# Designing a minibinder against immunity protein Imm1

## The starting design

We begin with a 92-residue minibinder, modelled against immunity protein Imm1 from Gammaproteobacteria. The target sequence may be a single domain of that protein.

Target: MKKQNKAHFNINFLDLPTTDSNDKLMYIDYFLNYDPNKWKKGSGGASFVYIEMDKIYSLVINEHSKYGFNLMYEPSHNGNGCYSLGDSSLLNEFIEDNEENFMPVGTYISADKAWLVVEDFLNNPKIASNRIQWVSDDDIEWNYDY

Starting binder: MKKKKLKPFAQSSEGKKEFLEFFLKEYYKENEPELEEKLDSLDPYSNDVINTISDFVEKFLRKKGFRIPKPLHAFIVFALAEKFIKKKRKEQ

In silico complex, binder last:
């Protein structure tokens, strides 16, 4: 019997086992009942990946206890992605997140807005959520000396 | 963590492509086809593909002493996964 191509999720969330479950109840409290101590577990972040045929749609999330959540959406890994846009005036100020990763302060958004994006991704991963603003990674002036 | 003397890579679209090309060149210089052999035994649509690639990339970069931003690491993993899946579909 030939194997069938089946679209599915690959979700790695903090210290939870890898899962293909798009059940929102698994993730919602981490955002809407935000506790920074829970976000220190595992990698301190999450990746939500949807695989359809030879395409991968991804939403990568990093938490900062002071600034909130940095989200990167990439609908195909051949070019541009985009980051959550919280404050465009702060896109030239970089902070180190928890693990040597330097990101613009202006890409961090609140936990409740991050949840809107996660919810939208779980419902339709093929488009970026329209409930937040995004900035293209080509519109960010990256400082690579960090 | 100690910084290696890597070419600085912007996280722009061009920088991501440049880093992927650099990674592949370094990989093919030093590795037997360990990753390819492991992946060939996997269902190309299983959750094991991404996890296997992620583990390999992390080990390779750590062995070489390279440090890169997490989004760039994620880009490499997912780009390699797409490339592998596309290759397997052509072989069918």
């Amino acid at each position: 019997m030939k194997k069938q191509n089946k679209a599915h999720f690959n979700i790695n969330f903090l210290d939870l086992p890898t899962t293909d479950s798009n059940d929102k109840l698994m993730y919602i409290d981490y955002f809407l009942n935000y506790d920074p101590n829970k976000w220190k577990k595992g990698s301190g972040g999450a990746s939500f990946v949807y695989i359809e045929m030879d395409k991968i749609y991804s939403l990568v999330i990093n938490e900062h206890s002071k600034y909130g959540f940095n989200l990167m959406y990439e609908p195909s890994h051949n070019g541009n992605g985009c980051y959550s846009l919280g404050d465009s005036s702060l896109l030239n100020e970089f902070i180190e997140d928890n693990e040597e990763n330097f990101m613009p302060v202006g890409t961090y958004i609140s936990a409740d807005k991050a949840w809107l994006v996660v919810e939208d991704f779980l419902n339709n991963p093929k488009i970026a959520s329209n409930r937040i603003q995004w900035v293209s990674d080509d519109d960010i002036e990256w400082n690579y000396d960090y | 963590m100690k910084k290696k003397k890597l070419k600085p890579f912007a996280q722009s679209s061009e920088g991501k492509k440049e880093f992927l090309e650099f990674f592949l060149k370094e990989y093919y210089k030093e590795n037997e086809p360990e990753l390819e052999e492991k992946l060939d035994s996997l269902d190309p649509y299983s959750n094991d593909v991404i996890n296997t690639i992620s583990d390999f990339v992390e080990k390779f970069l750590r062995k070489k002493g390279f440090r890169i931003p997490k989004p760039l690491h994620a880009f490499i993993v997912f780009a390699l996964a797409e490339k592998f899946i596309k290759k397997k579909r052509k072989e069918q």

The binder lies across the target's strands and neighbouring loops. In its helix 1, Ser13 hydrogen-bonds to target Asp138, and Lys16 forms salt bridges with target Glu74 and Asp137. Helix 2 meets target Asn10, Val49 and Ile51, while helix 3 runs from target Glu99 past His77 and Ile56 to Asp54 and Met53.

Every structure and binding outcome here is computed, not measured. Each trial mutates the template, meaning the best design so far.

## Lysine 16 to leucine, arginine 67 to leucine

These mutations are predicted to weaken binding greatly. The variant has no reliable placement on the target. Lys16 in helix 1 pairs with target Glu74 and Asp137, and Arg67 in a loop with target Glu100. Leucine cannot form salt bridges, which plausibly explains the loss, though we cannot apportion it. The template stays.

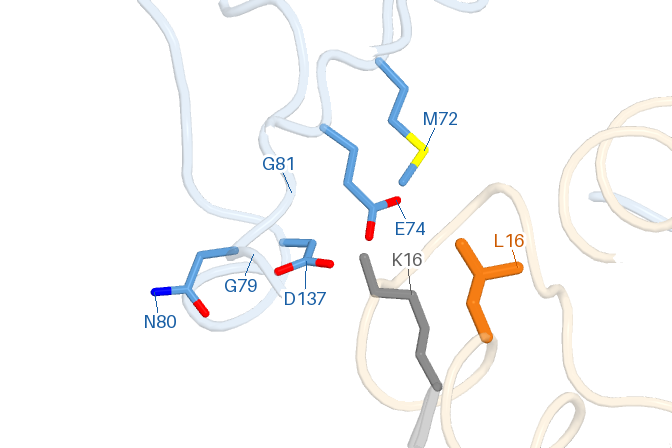
Lysine 16 to leucine near target Glu74 and Asp137, with the old side chain gray, the new one orange and target residues blue. Throughout, dashed lines are the polar contacts of just the one model drawn; the text goes by what most predictions agree on, which may be fewer bonds.

## Phenylalanine 9 to lysine, alanine 10 to lysine

If these two lysines enter the binder's opening loop, binding is expected to stay about the same. Ala10 rests against target Tyr144 and Phe9 grazes it, whereas neither lysine holds a lasting contact. The original contacts seem to contribute little. We keep the template.

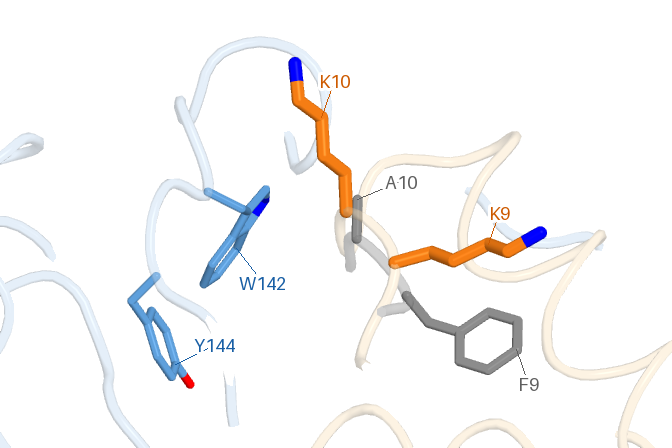
Phenylalanine 9 and alanine 10 to lysine, beside target Trp142 and Tyr144.

## Phenylalanine 9 to lysine, isoleucine 85 to asparagine

Of the template and this variant, the better predicted binder is the variant. Lys9 only brushes target Trp142. In helix 3, Asn85 lies against target Asp54 as isoleucine did, and a polar amide may suit that charged neighbour better. The binder's opening loop also gains contacts with target Trp142 and Tyr146, while some hydrogen bonds elsewhere disappear. Neither mutation is tested alone, and both enter the template.

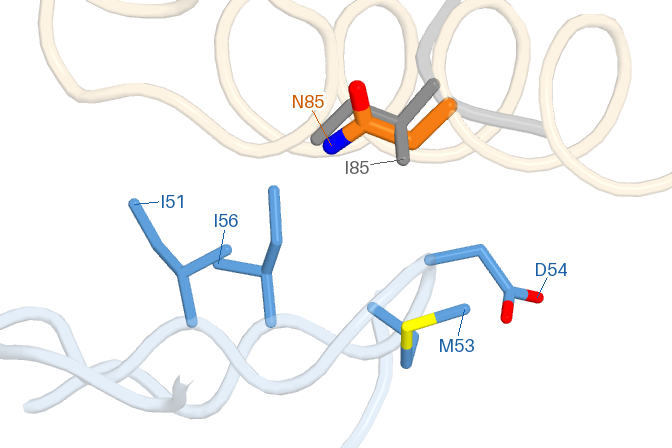
Isoleucine 85 to asparagine, near target Met53, Asp54 and Ile56.

## Tyrosine 45 to alanine, glutamine 92 to serine

Adding these mutations should make binding weaker, according to the prediction. Tyr45, in the loop before helix 2, leans on target Gln4 and Met53. Alanine keeps the backbone hydrogen bond to target His8 but loses that packing. The binder's terminal residue goes from no stable contact to grazing target Lys2, so the missing ring is the likelier cause. Neither change is kept.

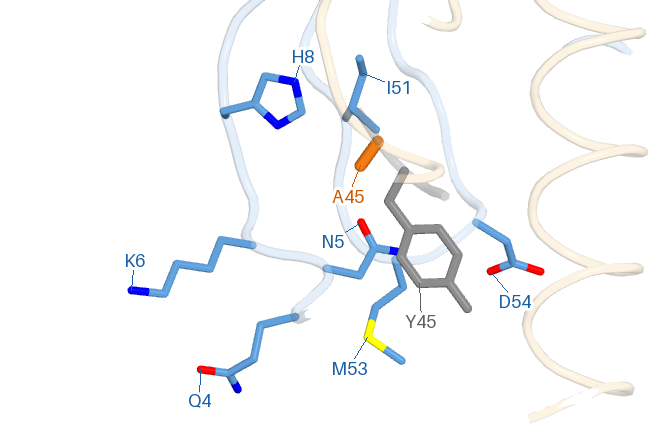
Tyrosine 45 to alanine, with target Gln4, His8 and Met53.

## Serine 12 to threonine, asparagine 47 to methionine

The computed effect of this pair on binding is positive. In helix 2, Met47 gives up asparagine's hydrogen bond to target His8, stays against Asn10 and reaches Ile51, a natural partner for a flexible hydrophobic chain. Thr12, like serine, remains at the fringe near target Asp138 and Trp142. The pose also shifts, and binder Ser13 regains a hydrogen bond to target Asp138, so the benefit may be spread out. Both mutations are carried forward.

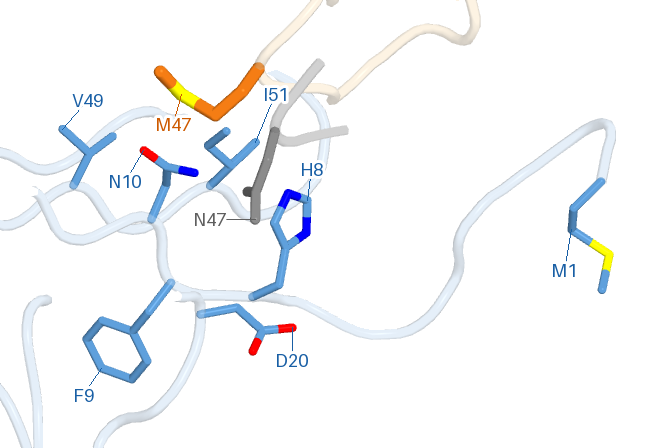
Asparagine 47 to methionine, among target His8, Asn10 and Ile51.

## Lysine 5 to arginine, methionine 47 to leucine

What these mutations do to predicted binding is weaken it. In the opening loop, Lys5 touches target Asp145, but Arg5 turns to Glu96 and Glu100, forming a salt bridge with the former. Leu47 keeps target Asn10 and loses Ile51, and binder Ile50 loses target Ile56. Poorer packing along helix 2 may outweigh the new charge pair. The template stands.

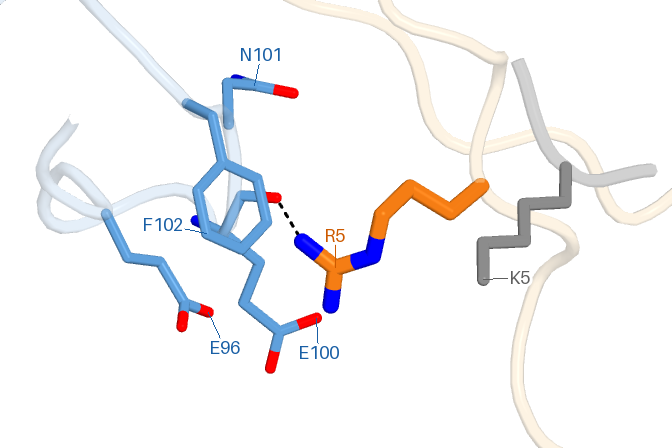
Lysine 5 to arginine near target Glu96 and Glu100, with the old binder laid onto the new pose.

## Leucine 6 to isoleucine, alanine 74 to arginine

If these mutations are introduced, modelled binding improves. Ala74 in helix 3 makes no lasting contact, whereas arginine lays its long chain against target Val60 and forms a salt bridge with Glu99. Binder Lys70 also settles against that glutamate. In the opening loop, Ile6 trades leucine's packing with target Tyr144 for faint contacts with Asp145 and Tyr146. Arginine is the likelier contributor, although it is not isolated. Both join the template.

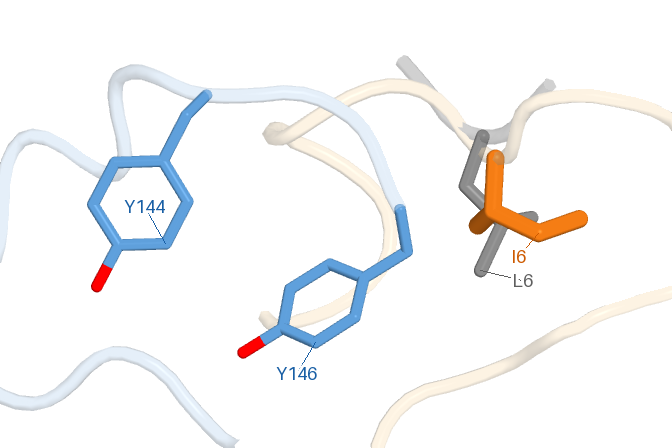
Leucine 6 to isoleucine, beside target Tyr144 and Tyr146.

## Arginine 74 to asparagine, glutamate 82 to glutamine

Between the template and this variant, the prediction favors the template by a wide margin. Both sites are in helix 3. Asn74 only grazes target Val60 and His77, and the Glu99 salt bridge is gone. Glu82 hydrogen-bonds to the target backbone at Ile56 and His77, but Gln82 merely rests against Asp54 and Ile56. Despite its similar shape, a neutral amide generally accepts hydrogen bonds less strongly than a carboxylate. Either loss could matter, and the template stays.

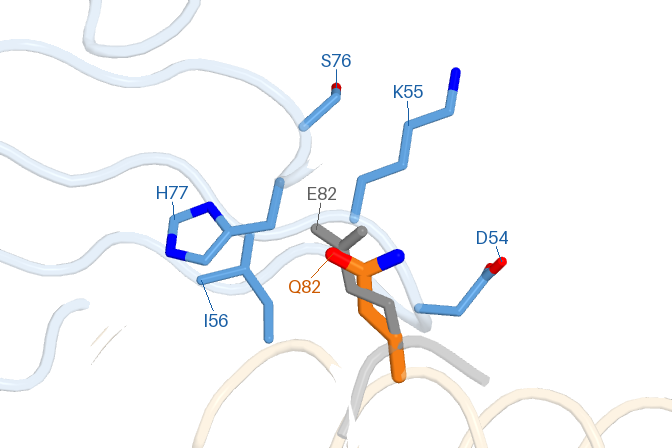
Glutamate 82 to glutamine, with target Asp54, Ile56 and His77.

## Threonine 12 to methionine, lysine 16 to proline

With this pair, expected binding is much weaker. No convincing complex emerges. The loop residue Thr12 has only marginal contacts with target Asp137, Asp138 and Trp142. Pro16, however, removes the charge that pairs with target Glu74 and Asp137 and may distort helix 1, making it the stronger suspect. We discard both.

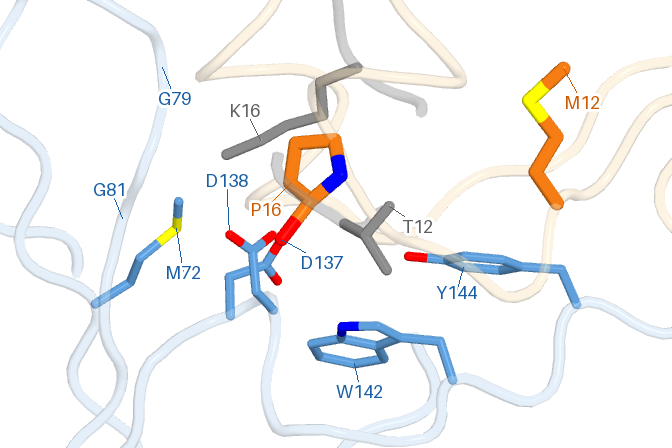
Lysine 16 to proline and threonine 12 to methionine, near target Asp137, Asp138 and Trp142.

## Glutamine 11 to phenylalanine, methionine 47 to serine

The predicted effect here is roughly neutral. In the opening loop, Phe11 keeps glutamine's contact with target Trp142 and adds Tyr146. Ser47 retains target Asn10 but loses Ile51. Aromatic packing may offset that loss, or both changes may be minor. Either way, reaching Ile51 from position 47 appears dispensable in this variant. The template is unchanged.

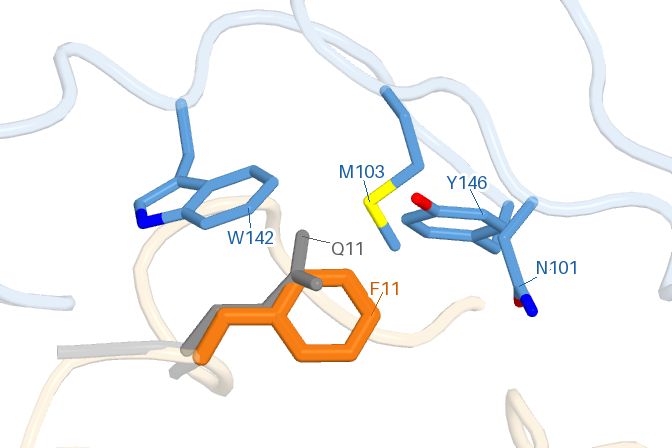
Glutamine 11 to phenylalanine, beside target Trp142 and Tyr146.

## Isoleucine 68 to leucine, arginine 89 to glutamine

These mutations leave computed binding about where it is. The loop residue Leu68 loses isoleucine's faint contact with target Tyr146. Late in helix 3, Gln89 stays against target Met53 but lacks arginine's salt bridge to Asp54. Salt bridges at an interface's edge compete with water, which may explain why this one seems expendable. Neither change is adopted.

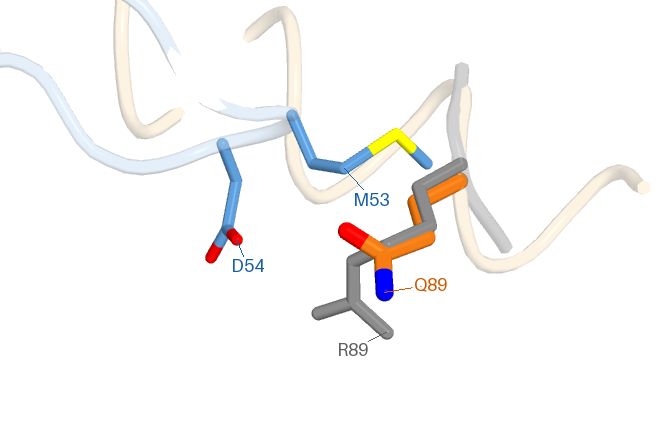
Arginine 89 to glutamine, with target Met53 and Asp54.

## Lysine 5 to arginine, proline 69 to valine

If this pair is introduced, predicted binding stays much the same. Arg5 now preserves the salt bridge that Lys5 makes with target Asp145 in this template. Just before helix 3, Val69 meets target Tyr146 as proline does. Each replacement seems to do its predecessor's job, and the template remains.

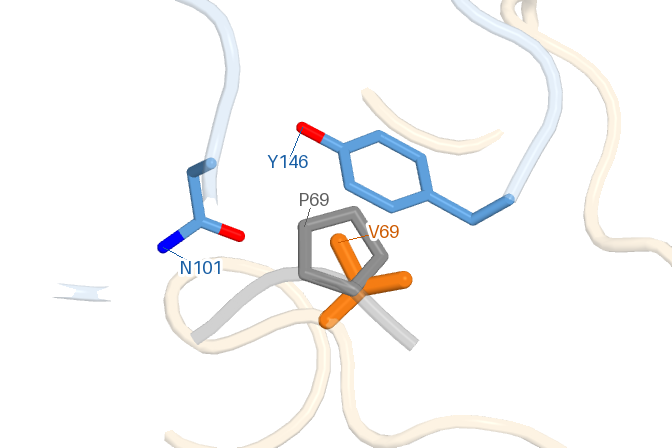
Proline 69 to valine, near target Asn101 and Tyr146.

## Lysine 16 to arginine, asparagine 85 to tyrosine

Of the two designs, the template is the far better predicted binder. Arg16 keeps the salt bridge to target Asp137 but loses Glu74, so charge alone may not suffice. Tyr85 extends from target Asp54 to Ile51 and Ile56, while binder Tyr45, Met47 and Ile50 lose contacts with target Met53, Ile51 and Ile56, respectively. The bulky ring may crowd them out. Both mutations are dropped.

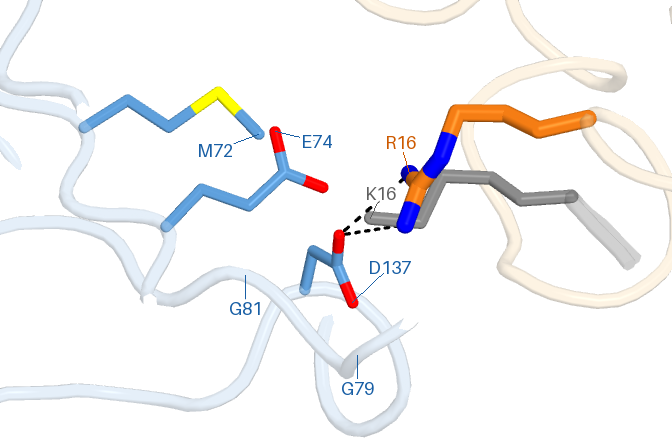
Lysine 16 to arginine, with target Glu74 and Asp137.

## Isoleucine 6 to glycine, serine 13 to leucine

Adding these mutations should greatly weaken modelled binding. The variant's position on the target becomes uncertain. Ser13 in helix 1 bonds to target Asp138 through both backbone and hydroxyl, and leucine replaces that hydroxyl with hydrophobic bulk. Ile6 only skims target Asp145 and Tyr146, though glycine could loosen the loop. We retain the template.

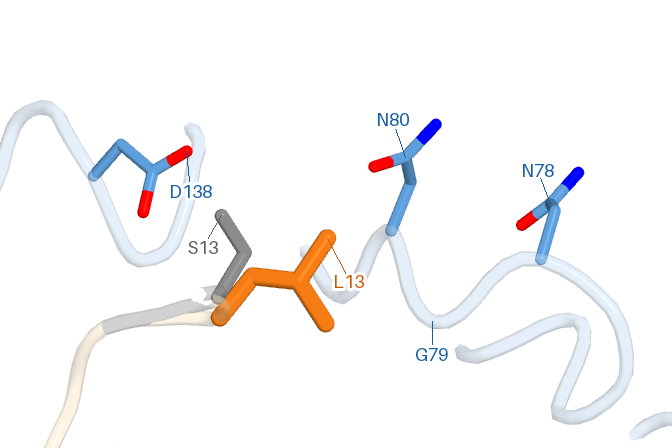
Serine 13 to leucine near target Gly79 and Asp138, with the variant laid onto the earlier design's pose.

## Serine 13 to threonine, glutamate 82 to lysine

The computed effect is strongly negative. No dependable binding mode is found. Threonine keeps a hydroxyl for target Asp138, but its extra methyl may fit poorly. Lys82 reverses the charge and cannot accept the hydrogen bonds that glutamate takes from the target around Ile56 and His77. That is the more drastic change, although threonine may share the blame. The template holds.

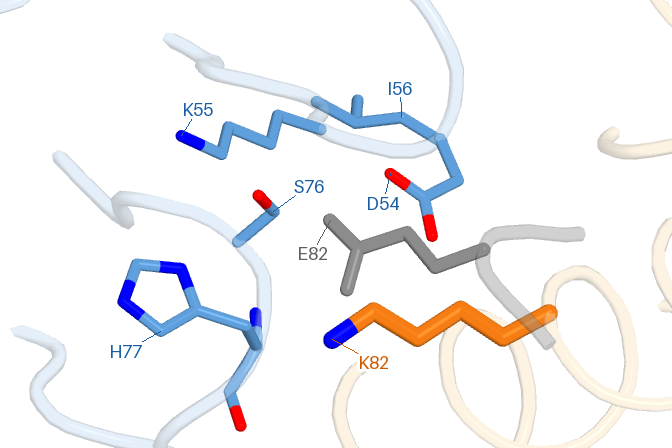
Glutamate 82 to lysine, among target Lys55, Ile56 and His77.

## Methionine 47 to tyrosine, glutamate 82 to proline

What this pair does to expected binding is weaken it sharply. Tyr47 keeps target Asn10 and exchanges Ile51 for Val49. Pro82 loses glutamate's hydrogen bonds and touches only target Asp54. Further along, binder Asn85 loses target Asp54, and Arg89 loses both Met53 and its salt bridge, consistent with proline disturbing helix 3. Neither mutation is kept.

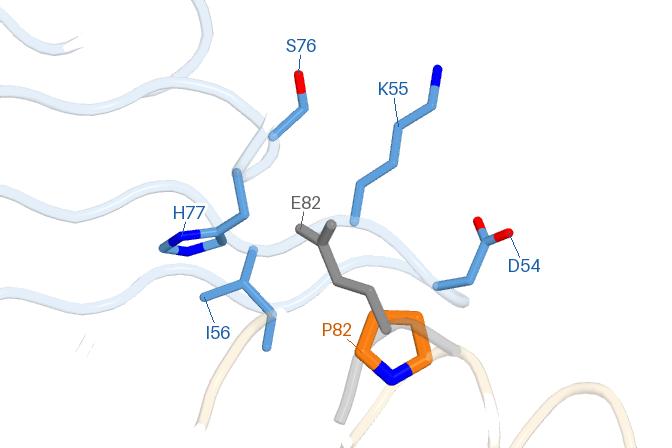
Glutamate 82 to proline, with target Asp54, Ile56 and His77.

## Proline 44 to glutamate, serine 46 to phenylalanine

If these mutations enter the loop before helix 2, predicted binding falls steeply. The variant cannot be placed with confidence. Pro44 has no stable target contact and Ser46 only brushes target His8 and Ile51, so the contacts do not explain the result. An altered loop shape is one possibility. The template stays.

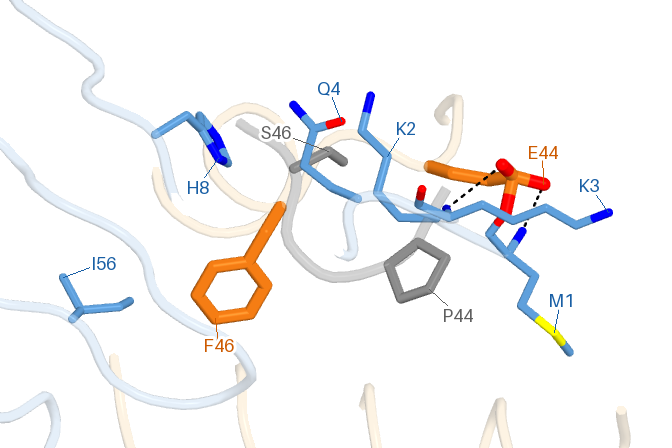
Serine 46 to phenylalanine and proline 44 to glutamate, near target Gln4, His8 and Ile56.

## The resulting design

The best design is the variant with leucine 6 to isoleucine and alanine 74 to arginine, which also inherits Lys9, Thr12, Met47 and Asn85. It is predicted to bind far better than the start, with a confidently modelled interface.

Final binder: MKKKKIKPKAQTSEGKKEFLEFFLKEYYKENEPELEEKLDSLDPYSMDVINTISDFVEKFLRKKGFRIPKPLHRFIVFALAEKFNKKKRKEQ

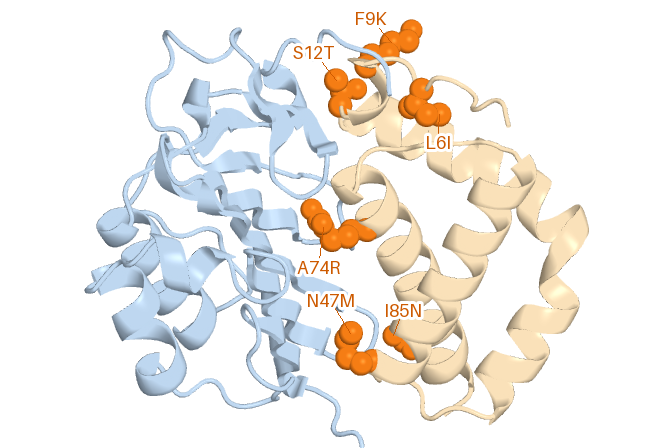
The final complex, with the target pale blue, the binder pale orange and side chains that differ from the start as orange spheres.

## What this target wants from a binder

Because the mutations come in pairs, preferences at single positions are inferences. The predictions favor three polar anchors on the binder: a small hydroxyl at Ser13 for target Asp138, Lys16 bridging target Glu74 and Asp137, and a carboxylate at Glu82 for the target backbone at Ile56 and His77. Every variant altering one of these fares far worse, even with a conservative replacement.

They also favor a long cation at binder position 74, spanning target Val60 and Glu99, and a compact polar residue at 85 beside target Asp54. Binder Tyr45, Met47, Ile50 and Phe78 supply hydrophobic cover for target Met53, Ile51 and Ile56, although serine at 47 is tolerated alongside Phe11. Binder positions 9 to 11, 68, 69 and 89 appear more forgiving.

The predictions argue against proline at the helical anchors, a bulky ring at 85, alanine at 45, and changing Pro44 and Ser46 together, even though those two hardly meet the target.